# Mutating a minibinder against a Micromonospora acyltransferase

An exposed phenylalanine was the landmark of the binding site on 1-acyl-sn-glycerol-3-phosphate acyltransferase from Micromonospora. The starting design, a 69-residue minibinder, gathered its second helix, its third helix and the loop between them around this target residue.

Target sequence: MLNEVLRPIVSPVARALYRPVIEGAENVPRRGPVILAANHLSFAENWLIPIATPRSVRYLVKIEYLRTPSLGGRMAGWFFSELGFVGVQRGGPRDATSSSLEAAMGVLRAGRAFAIYPEGTRSLDGRLYRGKTGVARLSLATGAPVVPIGIIGTEVMQPVGVRVPRRRPVTVRFGTPMTFDEYRDSQDPADWRTVTDKIMVAISELSGQEYVDAYQKR

Starting binder sequence: MEELARRVVDEARERGMSTFEMFVLAGEAFFEEMAANGELARLSDDEMMERMIRFFEAVEREAERQRRQ

Predicted complex (target, then binder):
């Protein structure tokens, strides 16, 4: 696994390419389940978080990306798996949430780190949008703490015909772990909303983004 | 992406890289190119993963083409 086997090899190369500034990585619990909740600005977060985090990290991905049958497809699937992606079979819209939550619960009950972007999609304008309540449901059902993460500088705005010079340093900021013991096991959607909003405030403070209390239109 | 795939295969051949090492090089080249052209921010995660799969398949095809010459 990249997070366990290849980290000592891949991390120095990735650090040379992206030159990330990492702050607060010591805030991540060394053992036990933890939810890493981050803003999302580009694809780059999917590998910056595993590199910056001092333990193996898991994400969810469509199972099809791990099972492409060509040699090239199998090698790409290997890269995704080494980054920590776990395949999930997604059904129709109603079923996609349930199977994603089940897969994430499995990661957390195994005592592993699970990364989630509560916005559900990357921000298209650089602002931080209202989080979906899945992050709260996972924390409240498992007791896993949430470490909020603010990521800065992973978006690239580039006019046609101008090559970006070497990328500006990106920053990954880990916040203090949050627990929600007073809401433990709550099945009340209002509690899920309250907990999610607290997580999003913490993310916005770390990332410096303007917070928009609405779901981003796709 | 065909041109980038050809450059990856050419470099791997010049450096005597294994198939595995070539795909490690391909991954690095892919992300550098996507960062340089702004696609990391523009494309969704699904679109990026699909693009990477297609790119690795292009690298495979180019490597096959060069072996047959």
């Amino acid at each position: 696994m990249l997070n366990e086997v290849l980290r000592p090899i891949v991390s120095p190369v990735a650090r040379a390419l992206y030159r990330p500034v990492i702050e607060g990585a010591e805030n991540v619990p060394r053992r036990g389940p933890v939810i890493l909740a981050a803003n999302h600005l580009s694809f780059a977060e999917n590998w910056l978080i595993p590199i910056a985090t001092p333990r193996s990290v898991r994400y969810l991905v469509k199972i099809e990306y791990l099972r492409t049958p060509s040699l090239g497809g199998r090698m790409a699937g290997w890269f995704f798996s080494e980054l920590g992606f776990v395949g999930v079979q997604r059904g129709g819209p109603r079923d996609a949430t349930s199977s994603s939550l089940e897969a994430a619960m499995g990661v957390l009950r195994a005592g592993r780190a699970f990364a989630i972007y509560p916005e559900g999609t990357r921000s298209l304008d650089g602002r931080l949008y209202r989080g979906k309540t899945g992050v709260a449901r996972l924390s409240l059902a498992t007791g896993a703490p949430v470490v909020p993460i603010g990521i800065i500088g992973t978006e690239v705005m580039q006019p046609v015909g101008v090559r970006v010079p070497r990328r500006r340093p990106v920053t990954v900021r880990f916040g203090t772990p949050m627990t929600f013991d007073e809401y433990r096991d709550s099945q009340d959607p209002a509690d899920w909303r309250t907990v999610t909003d607290k997580i999003m405030v913490a993310i916005s403070e770390l990332s410096g983004q303007e917070y928009v209390d609405a779901y981003q239109k796709r | 992406m065909e041109e980038l795939a050809r450059r990856v295969v050419d470099e791997a051949r010049e450096r005597g890289m294994s198939t595995f090492e070539m795909f490690v090089l391909a991954g690095e080249a892919f992300f550098e190119e996507m960062a340089a052209n702004g696609e990391l921010a523009r494309l969704s995660d699904d679109e990026m993963m699909e693009r990477m799969i297609r790119f690795f398949e292009a690298v495979e095809r180019e490597a096959e083409r060069q072996r047959r010459q």

All structures and outcomes were computed rather than measured, with each binding change reflecting a model's assessment of the predicted interface.

The landmark, target Phe43, touched binder Phe31, Leu40, Asp45, Met48 and Met49. The binder's loop backbone also hydrogen-bonded to target Arg122, while helix 3 covered target Tyr65, Phe79 and Phe80. Each step mutated the best design so far, called the incumbent, and was compared with it.

## Step 1

Under Glu28→Arg + Ala35→His, predicted binding to the target was greatly improved. On helix 2, Ala35 had only grazed target Val156, whereas histidine reached target Leu17, Tyr18 and Arg168 and hydrogen-bonded to the tyrosine. Arg28 rested on target Val13, as the glutamate had. A ring able both to pack and to bond seemed the likelier source of the gain, though neither mutation was tested alone. Both were carried forward.

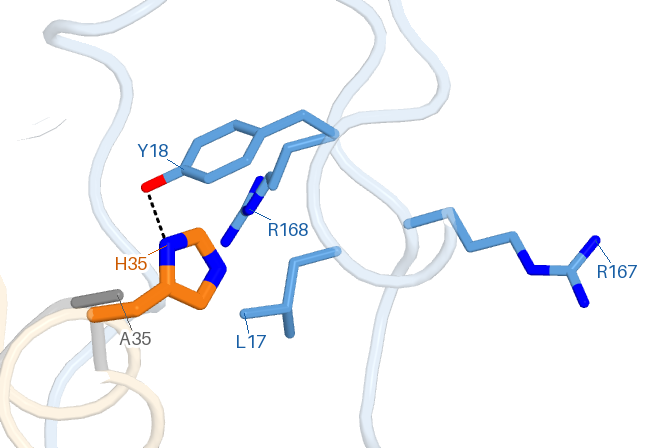
Ala35→His, with the old side chain in gray, the new one in orange, and target Leu17, Tyr18, Arg167 and Arg168 in blue. Each close-up shows one of several predicted models, with close polar atoms joined by dashes; the text follows the consensus of the predictions, so the two can differ.

## Step 2

The sequence containing Phe23→Ile + Met49→Val was predicted to bind far more loosely. Phe23 on helix 2 had covered target Leu71, Gly72 and Met75, and Met49 on helix 3 had filled a pocket of target Phe43, Val61, Tyr65, Phe80 and Phe85. The shorter, branched replacements probably lacked the reach, but the variant could not be placed reliably. The incumbent stood.

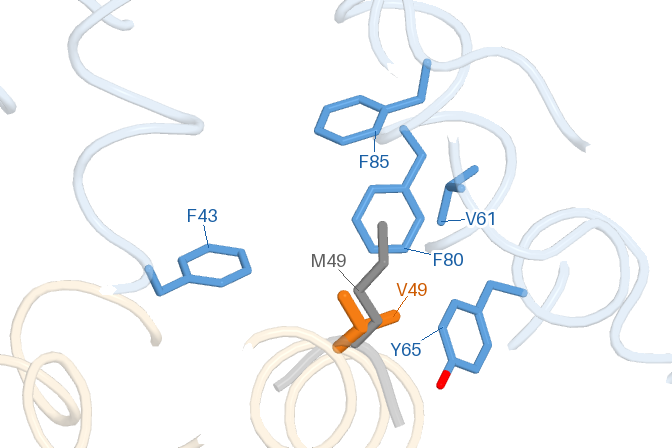
Met49→Val among target Phe43, Val61, Tyr65, Phe80 and Phe85.

## Step 3

Compared with the incumbent, Arg28→Glu + Ala36→Val produced looser modelled binding. The pose shifted, and position 28 moved from target Val13 to Ser11. Val36 on helix 2, like the alanine, only brushed target Gln158 and Arg163. Binder Glu32 gained target Val10, but binder Val24 and His35 lost their packing on target Ile9 and Tyr18, respectively, which may explain the decline. Neither mutation was kept.

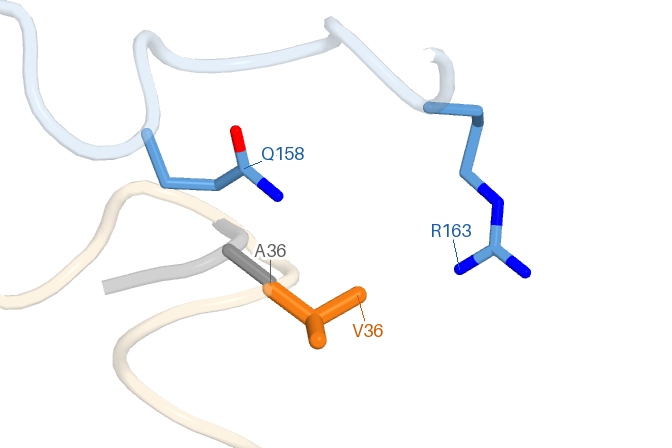
Ala36→Val beside target Gln158 and Arg163.

## Step 4

For Asp46→Phe + Met49→Trp + Met52→Trp, the computed effect on binding was strongly unfavorable. On helix 3, Asp46 had made a salt bridge with target Lys62 and a hydrogen bond to target Tyr65, neither possible for a phenylalanine side chain. The tryptophans may have overfilled the space around target Phe79 and Phe80, where flexible methionines had fitted. No dependable pose emerged, and the set was dropped.

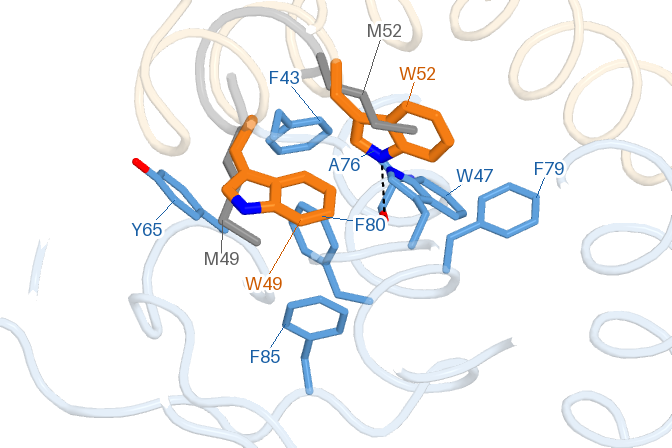
Met49→Trp + Met52→Trp among target Phe43, Trp47, Tyr65, Phe79, Phe80 and Phe85.

## Step 5

The outcome of Ala41→Val + Met48→Ile + Met49→Glu was a large predicted loss of binding. In the loop, Ala41 had touched target Glu155 and bonded through its backbone to target Arg122, while Met48 had leaned on target Phe43. Putting a charge into the hydrophobic pocket around binder position 49 was a plausible cause, although no trustworthy structure supported this. The incumbent remained.

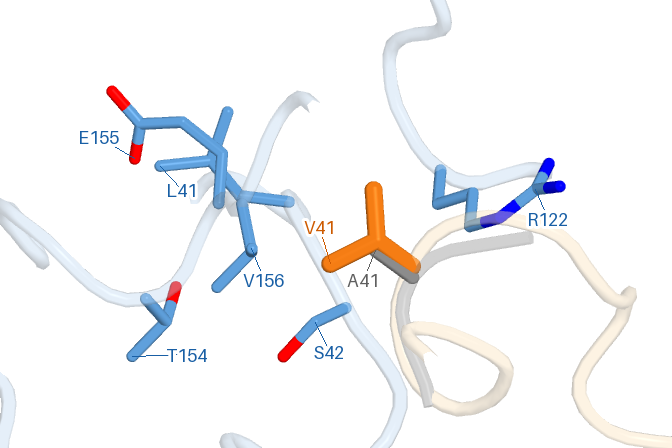
Ala41→Val near target Arg122, Thr154, Glu155 and Val156.

## Step 6

Taken together, Phe31→Met + Leu40→Phe + Glu57→Gln appeared to favor binding in the model. On helix 2, Met31 kept target Trp47 but exchanged target Phe43 and Phe79 for Val10 and Val13. In the loop, Phe40 retained the backbone bond to target Phe43 and set an aromatic ring against that residue and Trp47. On helix 3, Gln57 still hydrogen-bonded to target Ser70. Moving aromatic bulk from helix to loop may have improved the fit. All three mutations joined the incumbent.

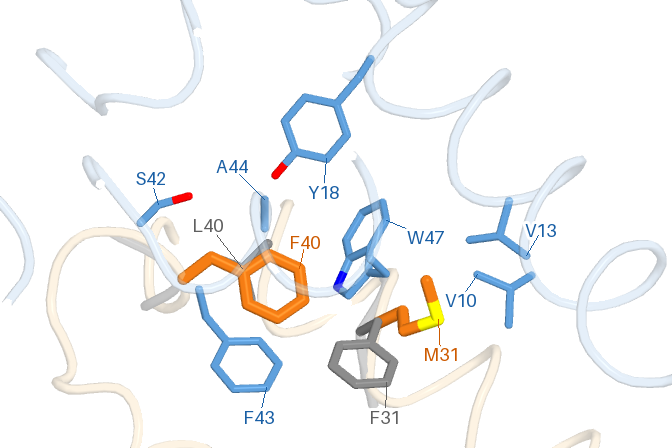
Phe31→Met + Leu40→Phe against target Val10, Val13, Phe43 and Trp47.

## Step 7

Under Leu43→Met + Glu60→Lys, predicted binding was severely impaired. Loop residue Leu43 had bonded to target Arg122 through its backbone. Glu60 on helix 3 had accepted hydrogen bonds from the backbone of target Leu71 and Gly72, a role that a lysine side chain cannot fill. That loss may have mattered, but the new pose was too uncertain to tell. Both mutations were discarded.

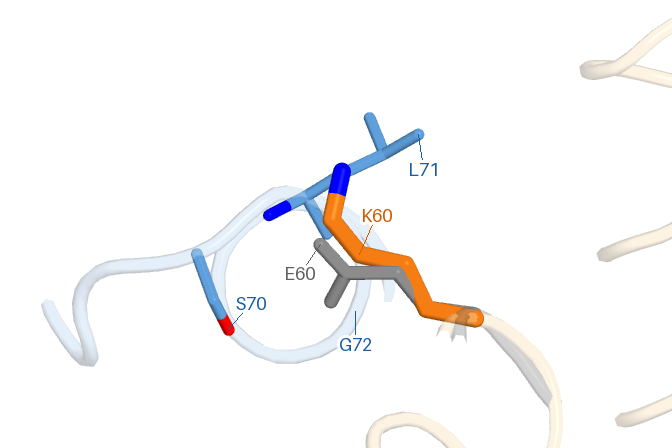
Glu60→Lys laid onto the earlier design's pose, beside target Ser70, Leu71 and Gly72.

## Step 8

The sequence containing Gly27→Ala + Met48→Thr was predicted to bind more tightly. Gly27 had made no consistent contact, whereas alanine's methyl group met target Phe79. Alanine also favors helices more than glycine does, so it may have steadied helix 2. Thr48, though smaller than methionine, still touched target Phe43. The pair was carried forward.

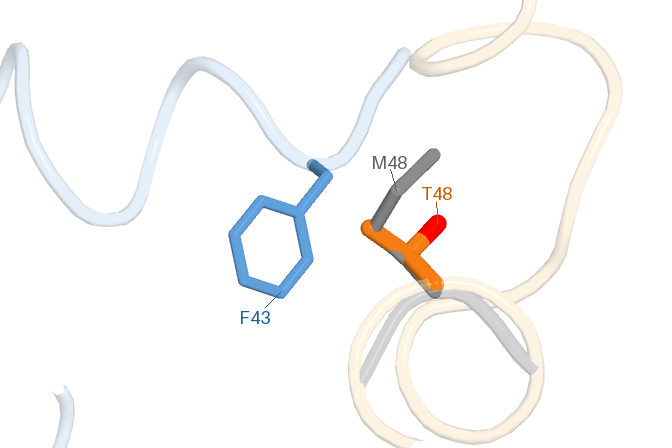
Met48→Thr next to target Phe43.

## Step 9

Relative to the incumbent, Phe40→Asp + Leu43→Pro + Phe56→Met produced much looser computed binding. Aspartate put a charge where a ring had met target Phe43 and Trp47, and proline constrained the loop backbone that had held target Arg122. Helix 3 also lost the flat ring covering target Gly72, Met75 and Ala76. Any of these could have contributed, and no credible pose distinguished them. None was kept.

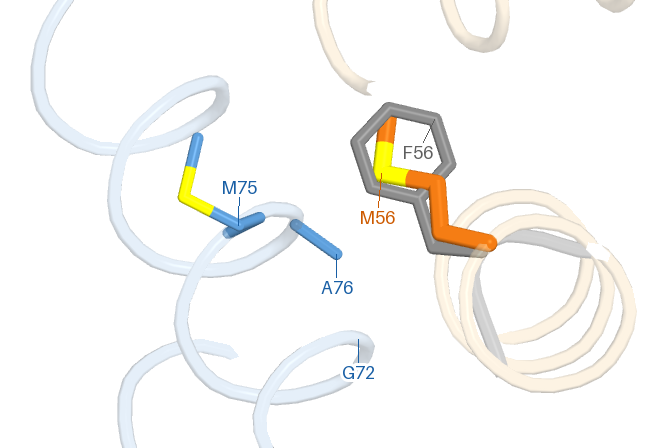
Phe56→Met laid onto the earlier design's pose, over target Gly72, Met75 and Ala76.

## Step 10

For Phe23→Val + Ser44→Asp, the predicted effect on binding was strongly unfavorable. Val23 touched target Met75 and Trp78 but no longer Leu71 or Gly72, and binder Phe20 lost target Met75. In the loop, Ser44 had only skimmed target Arg122, whereas aspartate formed a salt bridge with target Arg218. That bridge apparently did not make up for the thinner packing. The incumbent stood.

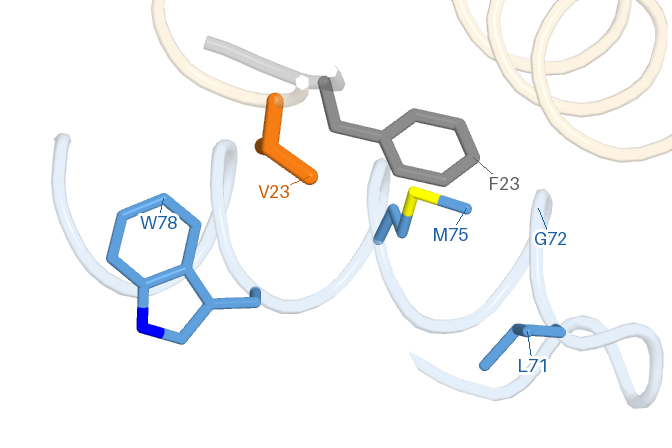
Phe23→Val beside target Leu71, Gly72, Met75 and Trp78.

## Step 11

The outcome of Ala27→Gly + Ile53→Thr was a loss of modelled binding. Glycine scarcely reached target Phe79. On helix 3, the smaller, more polar Thr53 kept target Thr68 and Ala76 but gave up Tyr65 and Phe80. Binder Asp46 gained a backbone hydrogen bond to target Tyr65, yet the reduced contact with aromatic rings probably outweighed it. The pair was dropped.

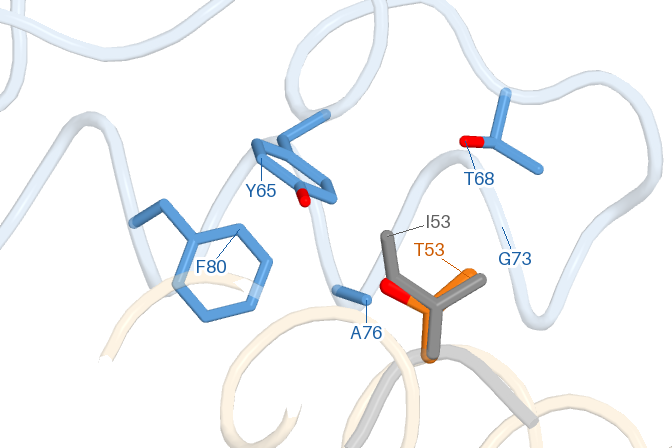
Ile53→Thr among target Tyr65, Thr68, Ala76 and Phe80.

## Step 12

As a set, Val24→Arg + Thr48→Ser + Phe56→His appeared to disfavor predicted binding strongly. Each position kept its target partners: Ile9 for Arg24, Phe43 for Ser48, and Gly72, Met75 and Ala76 for His56. Farther away, binder His35, Ala36 and Asn37 lost hydrogen bonds to target Pro165, Val164 and Arg163, respectively. The local contacts did not explain the result, and the set was rejected.

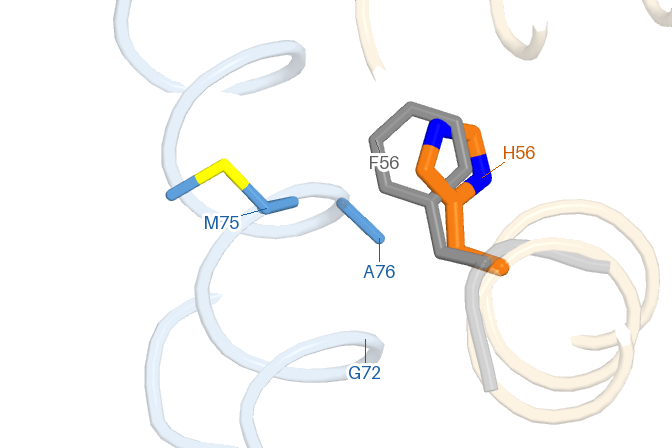
Phe56→His over target Gly72, Met75 and Ala76.

## Step 13

Under Ser44→Ala + Glu50→Ser, computed binding was greatly impaired. Glu50 on helix 3 had both packed against and hydrogen-bonded to target Tyr65, which serine was probably too short to do. Ser44 had hardly met the target but may have capped the start of helix 3. The pose was unresolved, and the incumbent remained.

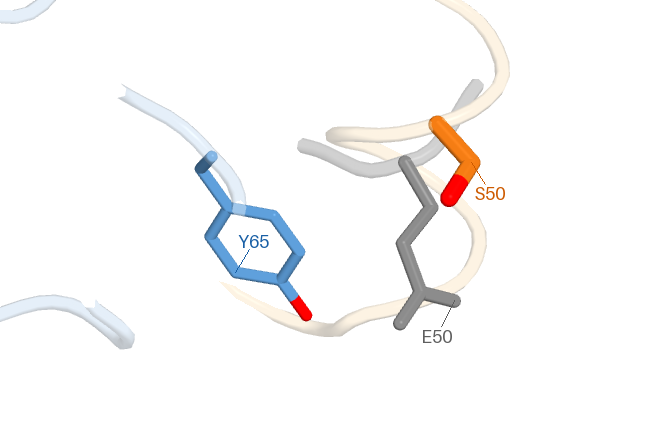
Glu50→Ser next to target Tyr65.

## Step 14

The sequence containing Phe23→His + Phe40→Tyr was predicted to bind far more loosely. Both mutations kept a ring but added polarity, one where phenylalanine had met target Leu71 and Met75, the other where it had met target Phe43 and Trp47. Burying polar atoms may have been costly, though no reliable placement confirmed this. Neither mutation was retained.

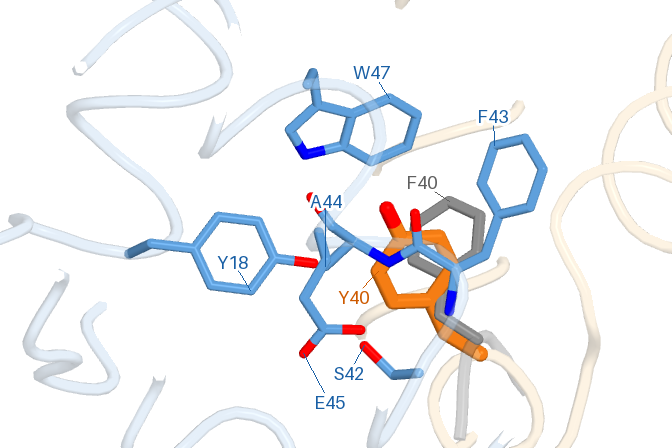
Phe40→Tyr laid onto the earlier design's pose, near target Tyr18, Phe43, Ala44 and Trp47.

## Step 15

Against the incumbent, Phe20→Ile + Ala27→Tyr produced much looser predicted binding. On helix 2, position 20 left target Met75 and Trp78 and only brushed Leu6. Tyr27 kept target Phe79, added Val10 and Val13, and bonded to the Val10 backbone. However, binder residues 35–37 again lost their bonds to target residues 163–165, suggesting that the helix sat differently. Despite its new contacts, the variant was discarded.

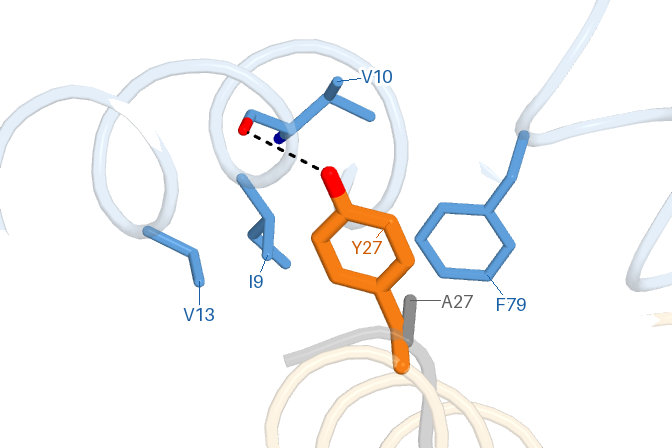
Ala27→Tyr among target Ile9, Val10, Val13 and Phe79.

## Step 16

For Arg28→Lys + Ala36→Pro + Asp46→Glu, the modelled effect on binding was unfavorable. Lys28 kept target Val13 but not Ile9, and Glu46 kept the salt bridge to target Lys62 but not the hydrogen bond to Tyr65. Position 36 traded its backbone bond with target Val164 for contact with Arg167. Proline may have distorted the end of helix 2, since neighboring binder His35 lost target Tyr18 and Pro165. The incumbent stood.

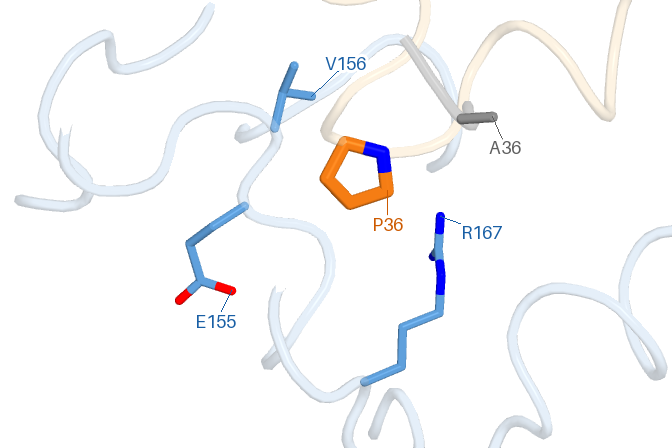
Ala36→Pro near target Glu155, Val156 and Arg167, with the old binder laid onto the new pose.

## Step 17

The outcome of Leu43→Met + Ile53→Leu was a large predicted loss of binding. Met43 preserved the backbone bond to target Arg122. Leu53 touched target Thr68 and Gly73 but lost Tyr65, Ala76 and Phe80, suggesting that shape mattered as well as hydrophobicity. Binder Met34 gained packing around target Phe43, while binder His35 and Asn37 lost hydrogen bonds. Neither mutation was kept.

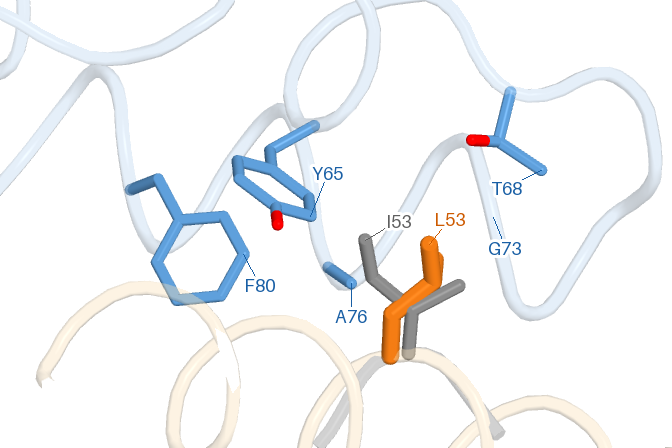
Ile53→Leu among target Tyr65, Thr68, Gly73, Ala76 and Phe80.

## The final design

The best design was the incumbent from step 8, carrying Gly27→Ala + Glu28→Arg + Phe31→Met + Ala35→His + Leu40→Phe + Met48→Thr + Glu57→Gln. Its interface was modelled with confidence, and its predicted binding was far better than that of the starting design.

Final binder sequence: MEELARRVVDEARERGMSTFEMFVLAARAFMEEMHANGEFARLSDDETMERMIRFFQAVEREAERQRRQ

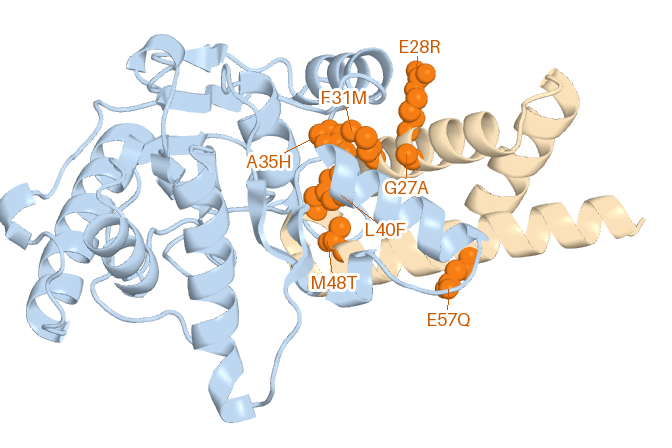
The final complex, with the target in pale blue, the binder in pale orange, and side chains that differ from the start as orange spheres.

## What this target wants from a binder

The predictions favored closely fitted hydrophobic side chains on the target's aromatic core: binder Phe40 against target Phe43 and Trp47, flexible Met49 and Met52 around target Phe80, and branched Ile53 against target Tyr65. Binder phenylalanines at 20, 23 and 56 covered the patch around target Met75, while small residues sufficed at 27 and 48.

Around that core, they favored specific polar pairings: binder His35 with target Tyr18, binder Asp46 and Glu50 with target Lys62 and Tyr65, and binder Glu60 with the backbone of target Gly72. Binder Asp45, never mutated, bonded to target His40 and Asn46. The binder's loop backbone held target Arg122, and the end of helix 2 held target residues 163–165.

The predictions disfavored variants that shortened, charged or greatly enlarged the core side chains, made the phenylalanine rings polar, or put proline at binder position 36 or 43. Because mutations always came in groups, these preferences remained inferences. Across the steps, new contacts did not rescue predicted binding when established packing and hydrogen bonds were lost.